# Minibinder design against a SnoaL-like protein from Actinophytocola

Target, the SnoaL-like protein: MLDPIELADRYVAVWNEPSSEVRRATVGALWADDGMHFLQPPDEAAKAAERLSLVAVFQARGHDQLTARVERAYDEFVAPGTMTFRRHGDVARVHDVVRLGWEAVSGDAVVGWGTDVLLLDADGRIRADYQFIEA

Starting minibinder: MSRLEALLELLAQLFDSEDVEFISESEVEPEEPGIVIIEIDPDPEDPDRIIITIYVGDRKYVFTKKKR

The two are predicted to dock like this:
């Protein structure tokens, strides 16, 4: 079991990883086999769902979908060279839950930030990751 | 408006695109009422496409579109 700070640092690093082989290996090391990642949709999609009386959520389940999710974020945000992600603030753990903060940085400027809540299994792997993009 | 038509409209907003294609609908174990789950996968047959799977109620809907 990784200590919470090492887990948080490895977690954030995978979103910046340019090697698809290393990304997949890191996802496999960090998430449980049936691990999950949840993200709320962008505001426009959330509004579209709300007009249908539905609450939408993006879900990735298992290493194939998780790797694809990480790859899409890398290709959209990091590969163009416009930003990277870094861990920010304290890493907190209560029982089997780890909470960490992160920032998106472009040059010297913070251009976004968020929080992830990681629910761990008995082996210390992520069974569920709740991602909040706060700005 | 049918549920399929409503989901196509939601996906058009999500992807800002009109080229979302419906593939299939099937019965699954029910999801929590009022929740729509969206999963996105690469298309294993075509690297230029994605597969979009939507779970709502006791239904599973599968769509595809070009990456953009």
């Amino acid at each position: 079991m990784l200590d919470p700070i090492e887990l948080a640092d490895r977690y954030v690093a995978v979103w910046n990883e340019p090697s698809s082989e290393v990304r997949r290996a890191t996802v496999g090391a960090l998430w449980a086999d049936d691990g999950m990642h949840f993200l709320q949709p962008p505001d426009e999609a959330a509004k579209a769902a709300e007009r249908l009386s539905l609450v939408a959520v993006f879900q990735a389940r298992g290493h194939d979908q998780l790797t694809a999710r990480v790859e899409r974020a890398y290709d959209e945000f990091v590969a163009p060279g416009t930003m990277t992600f870094r861990r920010h603030g304290d890493v907190a753990r209560v029982h089997d839950v780890v909470r960490l903060g992160w920032e998106a940085v472009s040059g010297d400027a913070v251009v976004g930030w968020g929080t992830d809540v990681l629910l761990l299994d008995a082996d210390g792997r992520i069974r569920a990751d709740y991602q909040f993009i706060e700005a | 408006m049918s549920r399929l038509e409503a989901l196509l409209e939601l996906l058009a907003q999500l992807f800002d695109s009109e080229d979302v294609e419906f593939i299939s609908e099937s019965e699954v174990e029910p999801e929590e009422p009022g929740i729509v789950i969206i999963e996105i996968d690469p298309d294993p047959e075509d690297p230029d496409r994605i597969i979009i799977t939507i779970y709502v109620g006791d239904r599973k809907y599968v769509f595809t579109k070009k990456k953009r």

All structures and binding outcomes described here were predicted by computation, and none was measured.

Trial 1. Gln13Leu ranked about level with the parent, meaning the best design so far, and was set aside. Gln13, in the binder's first helix, had no consistent partner, whereas leucine lay against target Glu44 and Ala45. Meanwhile binder Leu10 left target Ala49 and binder Ile37 left target Val57, which may have cancelled any gain.

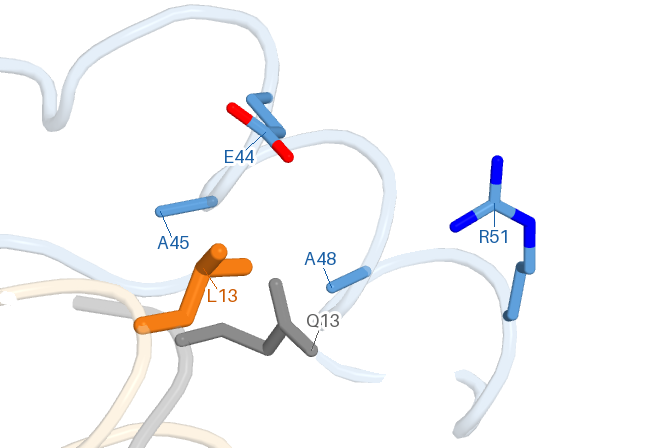
Gln13Leu beside target Glu44, Ala45, Ala48 and Arg51, with the old side chain in gray, the new one in orange and the target's residues in blue. Dashes in these pictures mark polar contacts in a single prediction; only those that persist from model to model count as bonds in the text.

Trial 2. Leu10Ile made no real difference to the ranking, and the parent was kept. From the same binder helix, Leu10 rested on target Ala48 and Ala49; isoleucine did likewise and also reached Leu52. This nonpolar face of a target helix seemed to accept either isomer.

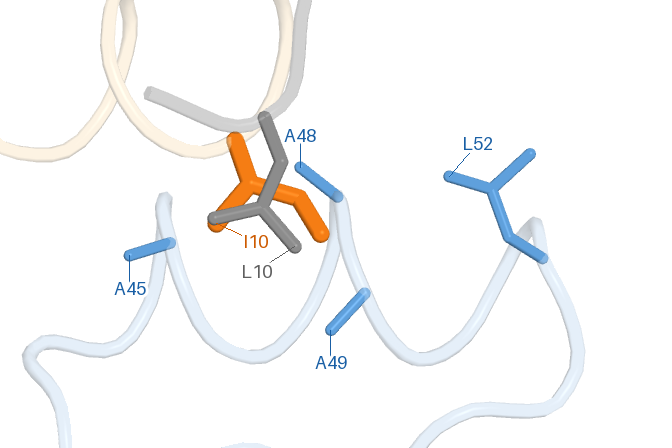
Leu10Ile with target Ala45, Ala48, Ala49 and Leu52.

Trial 3. Val56Ile left the ranking essentially unchanged and was not adopted. Both side chains, on the binder's third strand, touched target Leu54, and the additional carbon found no new partner.

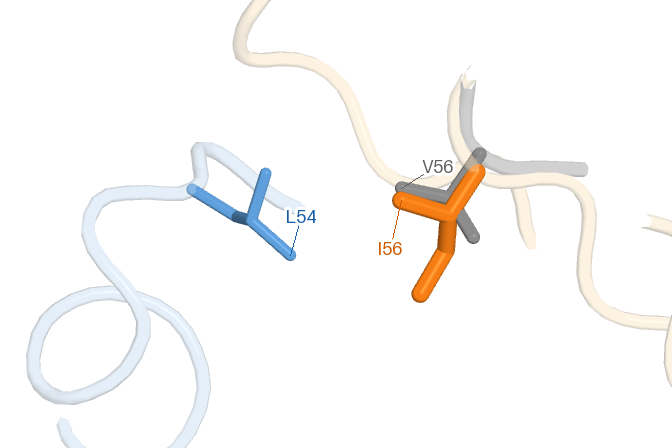
Val56Ile next to target Leu54.

Trial 4. Leu14Ala ranked higher and became the parent. Leu14, in the loop after the binder's first helix, had pressed against target Pro42, Ala45 and Phe58, which alanine only grazed. Binder Gln13 gained contact with target Ala45, while binder Ile37 lost target Val57. Since giving up hydrophobic contact helped, the leucine may have been too bulky to let the binder settle against this patch.

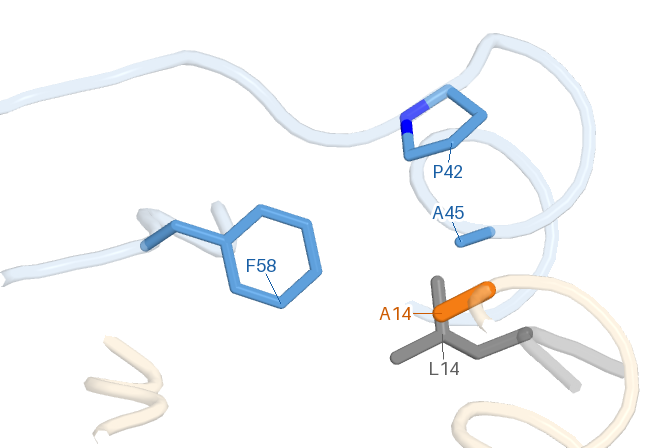
Leu14Ala among target Pro42, Ala45 and Phe58.

Trial 5. With Val36Tyr the design ranked far lower, so valine stayed. Val36 lay on the binder's second strand, which paired with a target strand, and made backbone hydrogen bonds to target Val55 and Val57 while its side chain met Leu54 and Ala56. Tyrosine kept all of this and reached target Leu52, but binder Val56 lost target Leu54. The ring probably crowded a space better suited to a compact side chain.

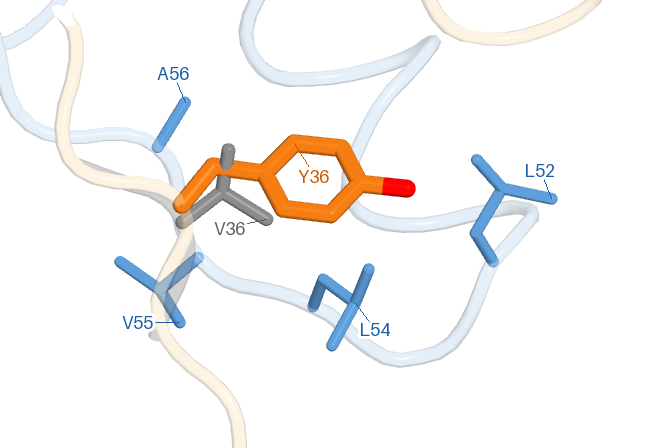
Val36Tyr with target Leu52, Leu54, Val55 and Ala56.

Trial 6. Ile38Glu ranked much lower and was dropped. Farther along the pairing strand, Ile38 formed backbone hydrogen bonds with target Val57 and Gln59 and leaned on Phe58. Glutamate preserved these and added a salt bridge to target Arg69, yet binder Val36 lost target Ala56 and binder Val56 lost target Leu54. Stripping water from a charged group beside Phe58 may have cost more than the salt bridge returned.

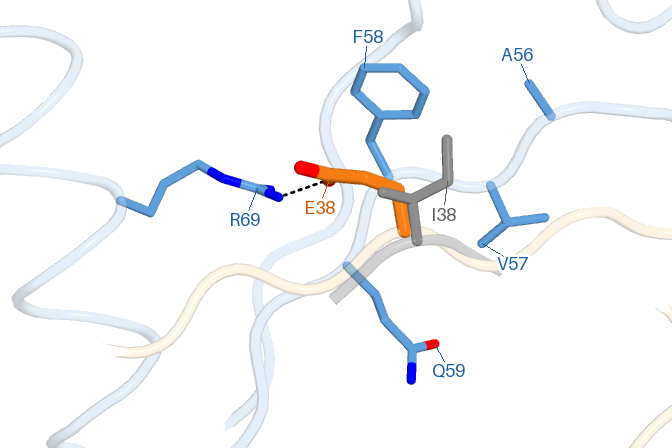
Ile38Glu with target Ala56, Val57, Phe58, Gln59 and Arg69.

Trial 7. Glu39Thr ranked alongside the parent, which was retained. Glu39, also on the pairing strand, had touched and hydrogen-bonded to target Gln59 and Gln65. The shorter threonine kept only a nonbonded contact with Gln59. Those side-chain hydrogen bonds apparently contributed little, or threonine's preference for strands made up for them.

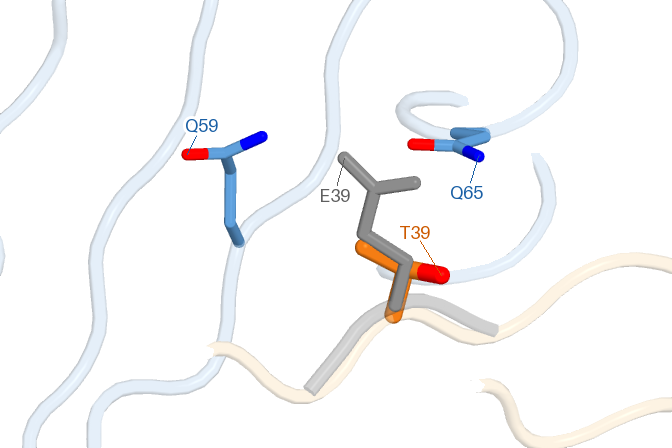
Glu39Thr near target Gln59 and Gln65.

Trial 8. Leu10Asn put the design far lower in the ranking and was discarded. In this parent leucine sat on target Ala49, whereas asparagine merely brushed Ala48. Binder Ala6 lost target Leu52, and binder Gln13 lost target Glu44 and Ala45. New contacts from binder Leu7, Leu11 and Ile40 did not compensate. A short polar side chain with little helix-forming tendency was probably a poor match for the alanine-rich surface.

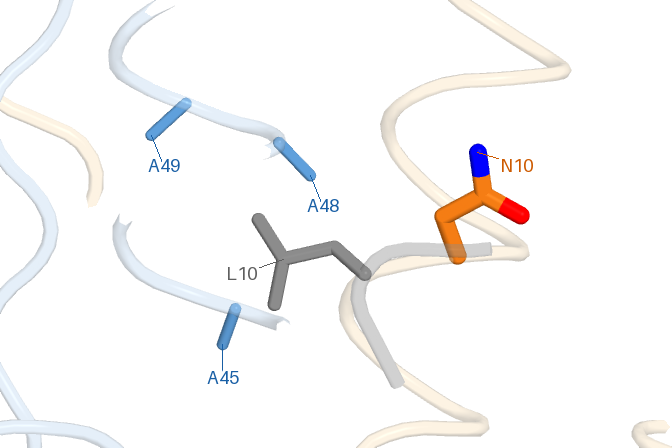
Leu10Asn facing target Ala45, Ala48 and Ala49.

Trial 9. Leu10Gln/Ile38Phe ranked lower, and neither replacement was kept. Glutamine touched target Ala48 in place of Ala49, and the binder's Ala6 and Gln13 lost their contacts as in trial 8. Phenylalanine maintained the strand pairing and the contact with target Phe58, while binder Ile35 and Ile37 gained target Val57 and binder Ile40 gained target Arg72. Polarity at position 10 was a plausible cause, but the two effects could not be separated.

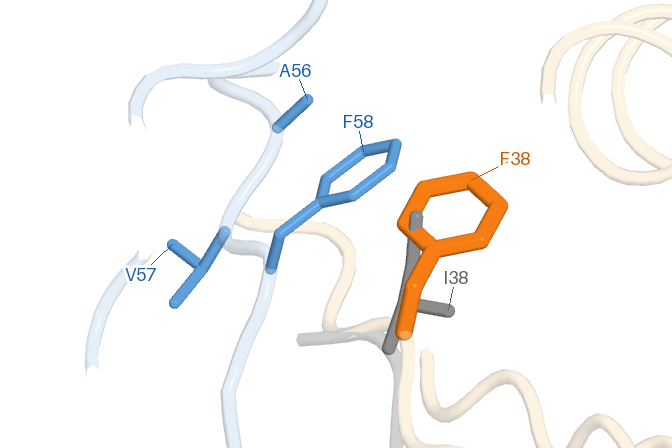
Ile38Phe with target Ala56, Val57 and Phe58.

Trial 10. Ile35Leu/Ile38Gln ranked higher, and both replacements passed into the new parent. Near the start of the pairing strand, Ile35 had only skimmed the target, while leucine lay firmly against target Val55 and Val57. Gln38 kept the backbone pairing and the contact with target Phe58, and added a hydrogen bond to Arg69 without the charge that glutamate had brought.

The binder also moved on the target: its Arg3 now met target Leu52 and its Leu7 covered target Ala48 and Ala49, while its Ala6, Leu10 and Gln13 gave up earlier contacts. This trial alone could not divide the credit between the replacements.

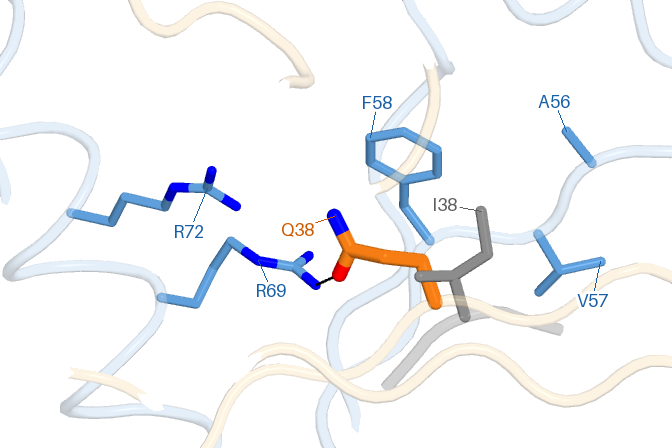
Ile38Gln with target Ala56, Val57, Phe58, Arg69 and Arg72.

Trial 11. Val36Ile/Glu39His ranked far lower, leaving the parent in place. Isoleucine reproduced valine's contacts, and histidine still touched target Gln59 and Gln65, though it hydrogen-bonded only to Gln65. Binder Gln38 lost its bond to target Arg69, the backbone of binder Ala12 lost its bond to target Arg72, and binder Lys65 came near that like-charged arginine. Modest local changes seemed to unsettle the wider interface, though neither replacement could be blamed individually.

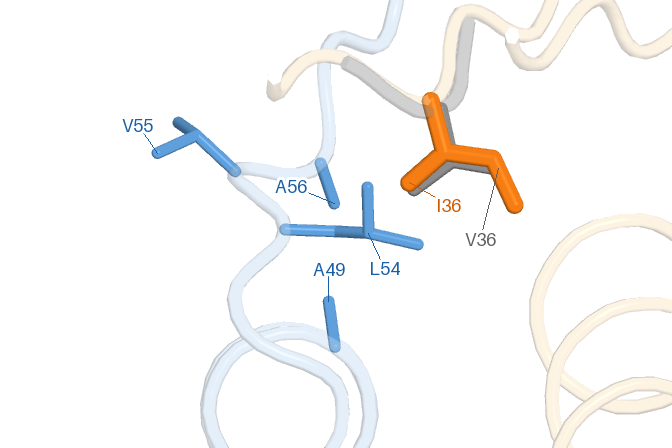
Val36Ile with target Ala49, Leu54, Val55 and Ala56.

Trial 12. Leu10Tyr/Leu11Ser ranked lower and was not carried forward. Leu10 had by now settled on target Glu44 and Ala45, with Leu11 on target Phe58. Tyrosine instead occupied Ala48 and Ala49, and serine found no lasting partner. The binder repositioned, its Leu7 losing those alanines and its Arg3 losing target Leu52. Either displacement by the ring or the loss of hydrophobic cover on Phe58 could have been responsible.

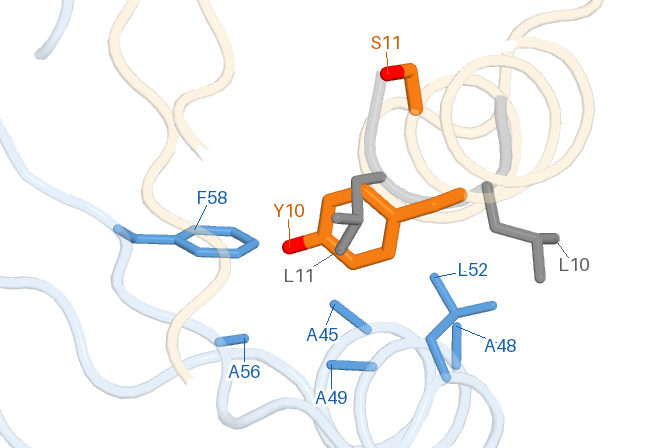
Leu10Tyr/Leu11Ser, with the old binder laid onto the new pose, beside target Ala45, Ala48, Ala49, Leu52, Ala56 and Phe58.

Trial 13. Ile37Trp ranked far lower and was rejected. Ile37, in the middle of the pairing strand, had rested against target Gln59. With tryptophan the binder could not be placed reliably, so there were no new contacts to interpret. The large ring may not have fitted, or the strand may have needed isoleucine's branched shape.

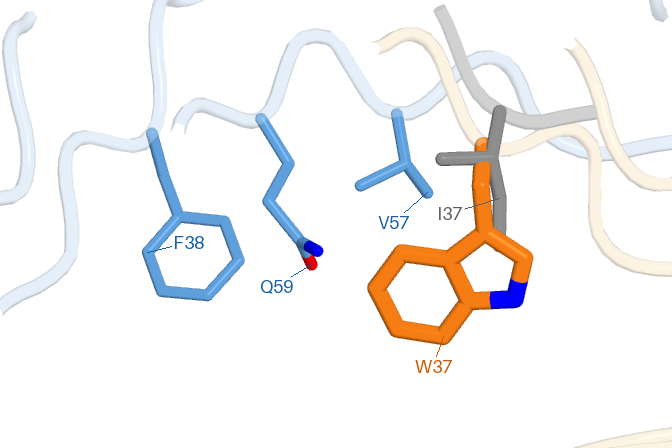
Ile37Trp near target Phe38, Val57 and Gln59.

Trial 14. For Gln38Ala/Glu39Asp the ranking was much lower, and the parent stood. The original side chains had reached target Phe58 and Arg69 from position 38, and Gln59 and Gln65 from position 39. The variant gave no trustworthy binding arrangement. Both replacements shortened side chains, and aspartate is poorly suited to strands, but their separate effects remained unknown.

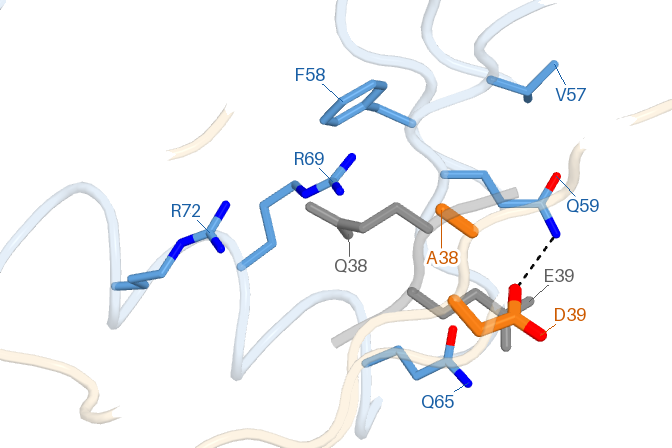
Gln38Ala/Glu39Asp with target Val57, Phe58, Gln59, Gln65, Arg69 and Arg72.

Trial 15. Ile37Asn ranked far below the parent and was set aside. Asparagine still touched target Gln59, so the local contact did not explain the drop. The losses lay elsewhere: binder Ala12 with target Arg72, binder Phe15 with target Phe77, and binder Pro42 with target Asp64. Together with the tryptophan result, this suggested that a medium-sized, branched hydrophobic residue helped hold the pairing strand in shape.

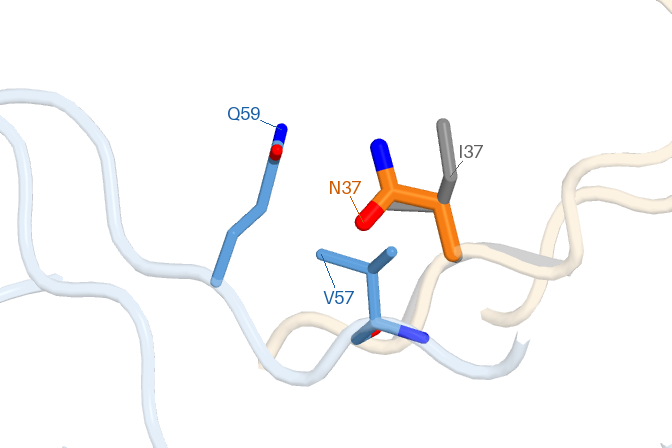
Ile37Asn beside target Val57 and Gln59.

Trial 16. Gln38Ile, a reversion that left Leu35 in place, ranked lower, so glutamine was retained. Isoleucine kept the backbone pairing and the contact with target Phe58 but could not hydrogen-bond to Arg69. The binder moved again, losing the contacts of its Arg3 and Leu7. It regained Ala6 on target Leu52 and formed a salt bridge from Glu9 to target Arg51, without making up the difference. This isolated a benefit of Gln38, perhaps through the Arg69 bond and the helix placement that accompanied it.

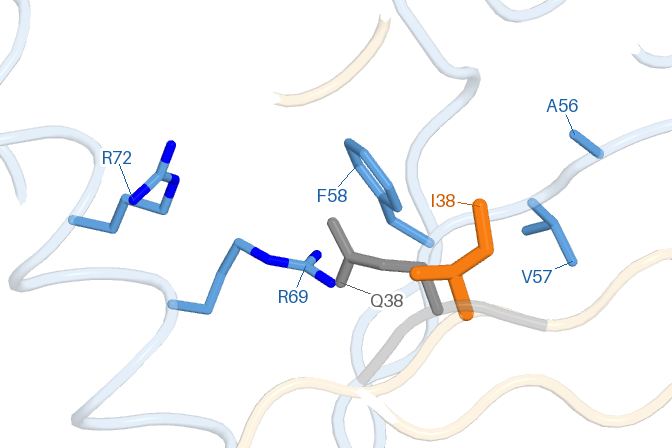
Gln38Ile with target Ala56, Val57, Phe58, Arg69 and Arg72.

Trial 17. Ala14Met sent the design far lower in the ranking and was not kept. In this parent alanine sat against target Phe58. Methionine touched Ala45 as well, and binder Phe15 gained target Arg72, but binder Arg3 and Leu7 came away from target Ala48, Ala49 and Leu52. As with the original leucine, bulk here seemed to prevent the binder from seating well.

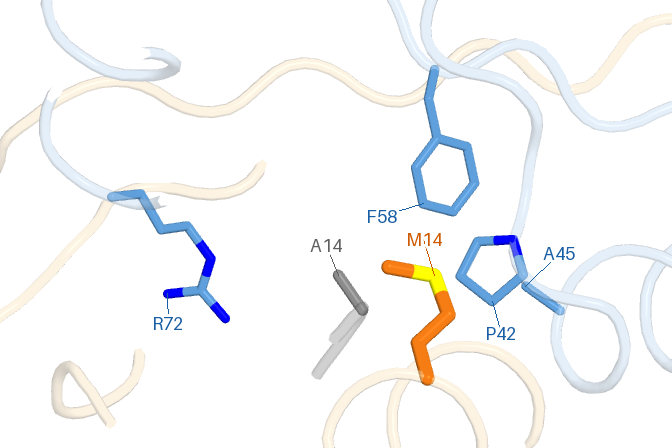
Ala14Met among target Pro42, Ala45, Phe58 and Arg72.

Trial 18. Val56Ile, tried on the current parent, ranked lower, and valine remained. Either residue touched target Leu54, which left the cause unclear. Farther away, target Arg72 lost its hydrogen bond to binder Ala12 and its salt bridge to binder Asp16, and had binder Lys65 close by. Binder Phe15 also left target Phe77. A replacement that was neutral in trial 3 thus carried a cost in the altered design.

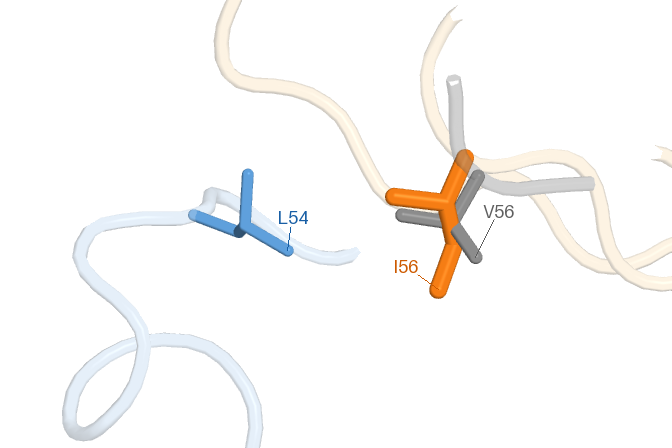
Val56Ile against target Leu54.

The best design was the one from trial 10, carrying Leu14Ala/Ile35Leu/Ile38Gln. It ranked far higher than the start, and its interface was predicted with confidence.

Final minibinder: MSRLEALLELLAQAFDSEDVEFISESEVEPEEPGLVIQEIDPDPEDPDRIIITIYVGDRKYVFTKKKR

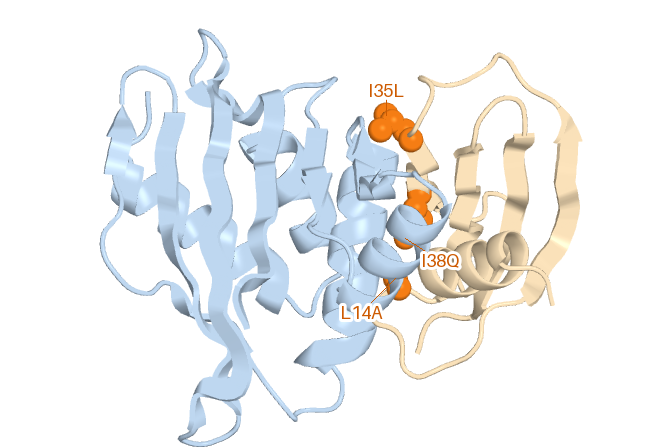
The whole final complex, with the target in pale blue, the binder in pale orange and the side chains that differ from the start as orange spheres.

The predictions favored a binder strand paired, through the backbone of positions 34, 36 and 38, with target Val55, Val57 and Gln59. Along it they favored compact valine at 36, isoleucine at 37 and neutral, hydrogen-bonding glutamine at 38, which lay against target Phe58 and reached Arg69. Leu35 covered target Val55 and Val57, though it was never tested alone. Position 39 accepted glutamate or threonine, and on the neighboring strand valine was the safer choice at 56.

On the binder's helix, the preferred arrangement put aliphatic side chains at 7 and 10 against the target helix from Glu44 to Leu52, with Leu11 and a small residue at 14 beside target Phe58. The best design also set Phe15 against target Leu39, Pro42 and Phe77, and engaged target Arg72 through Asp16 and the backbone of Ala12 and Gln13. Those positions were not varied in that design, but several lower-ranking variants lost some of their contacts.

The predictions argued against bulk at binder position 14, tyrosine at 36, tryptophan or asparagine at 37, glutamate at 38 and asparagine at 10. An added contact, even a salt bridge, often brought no predicted gain when the binder lost its grip elsewhere.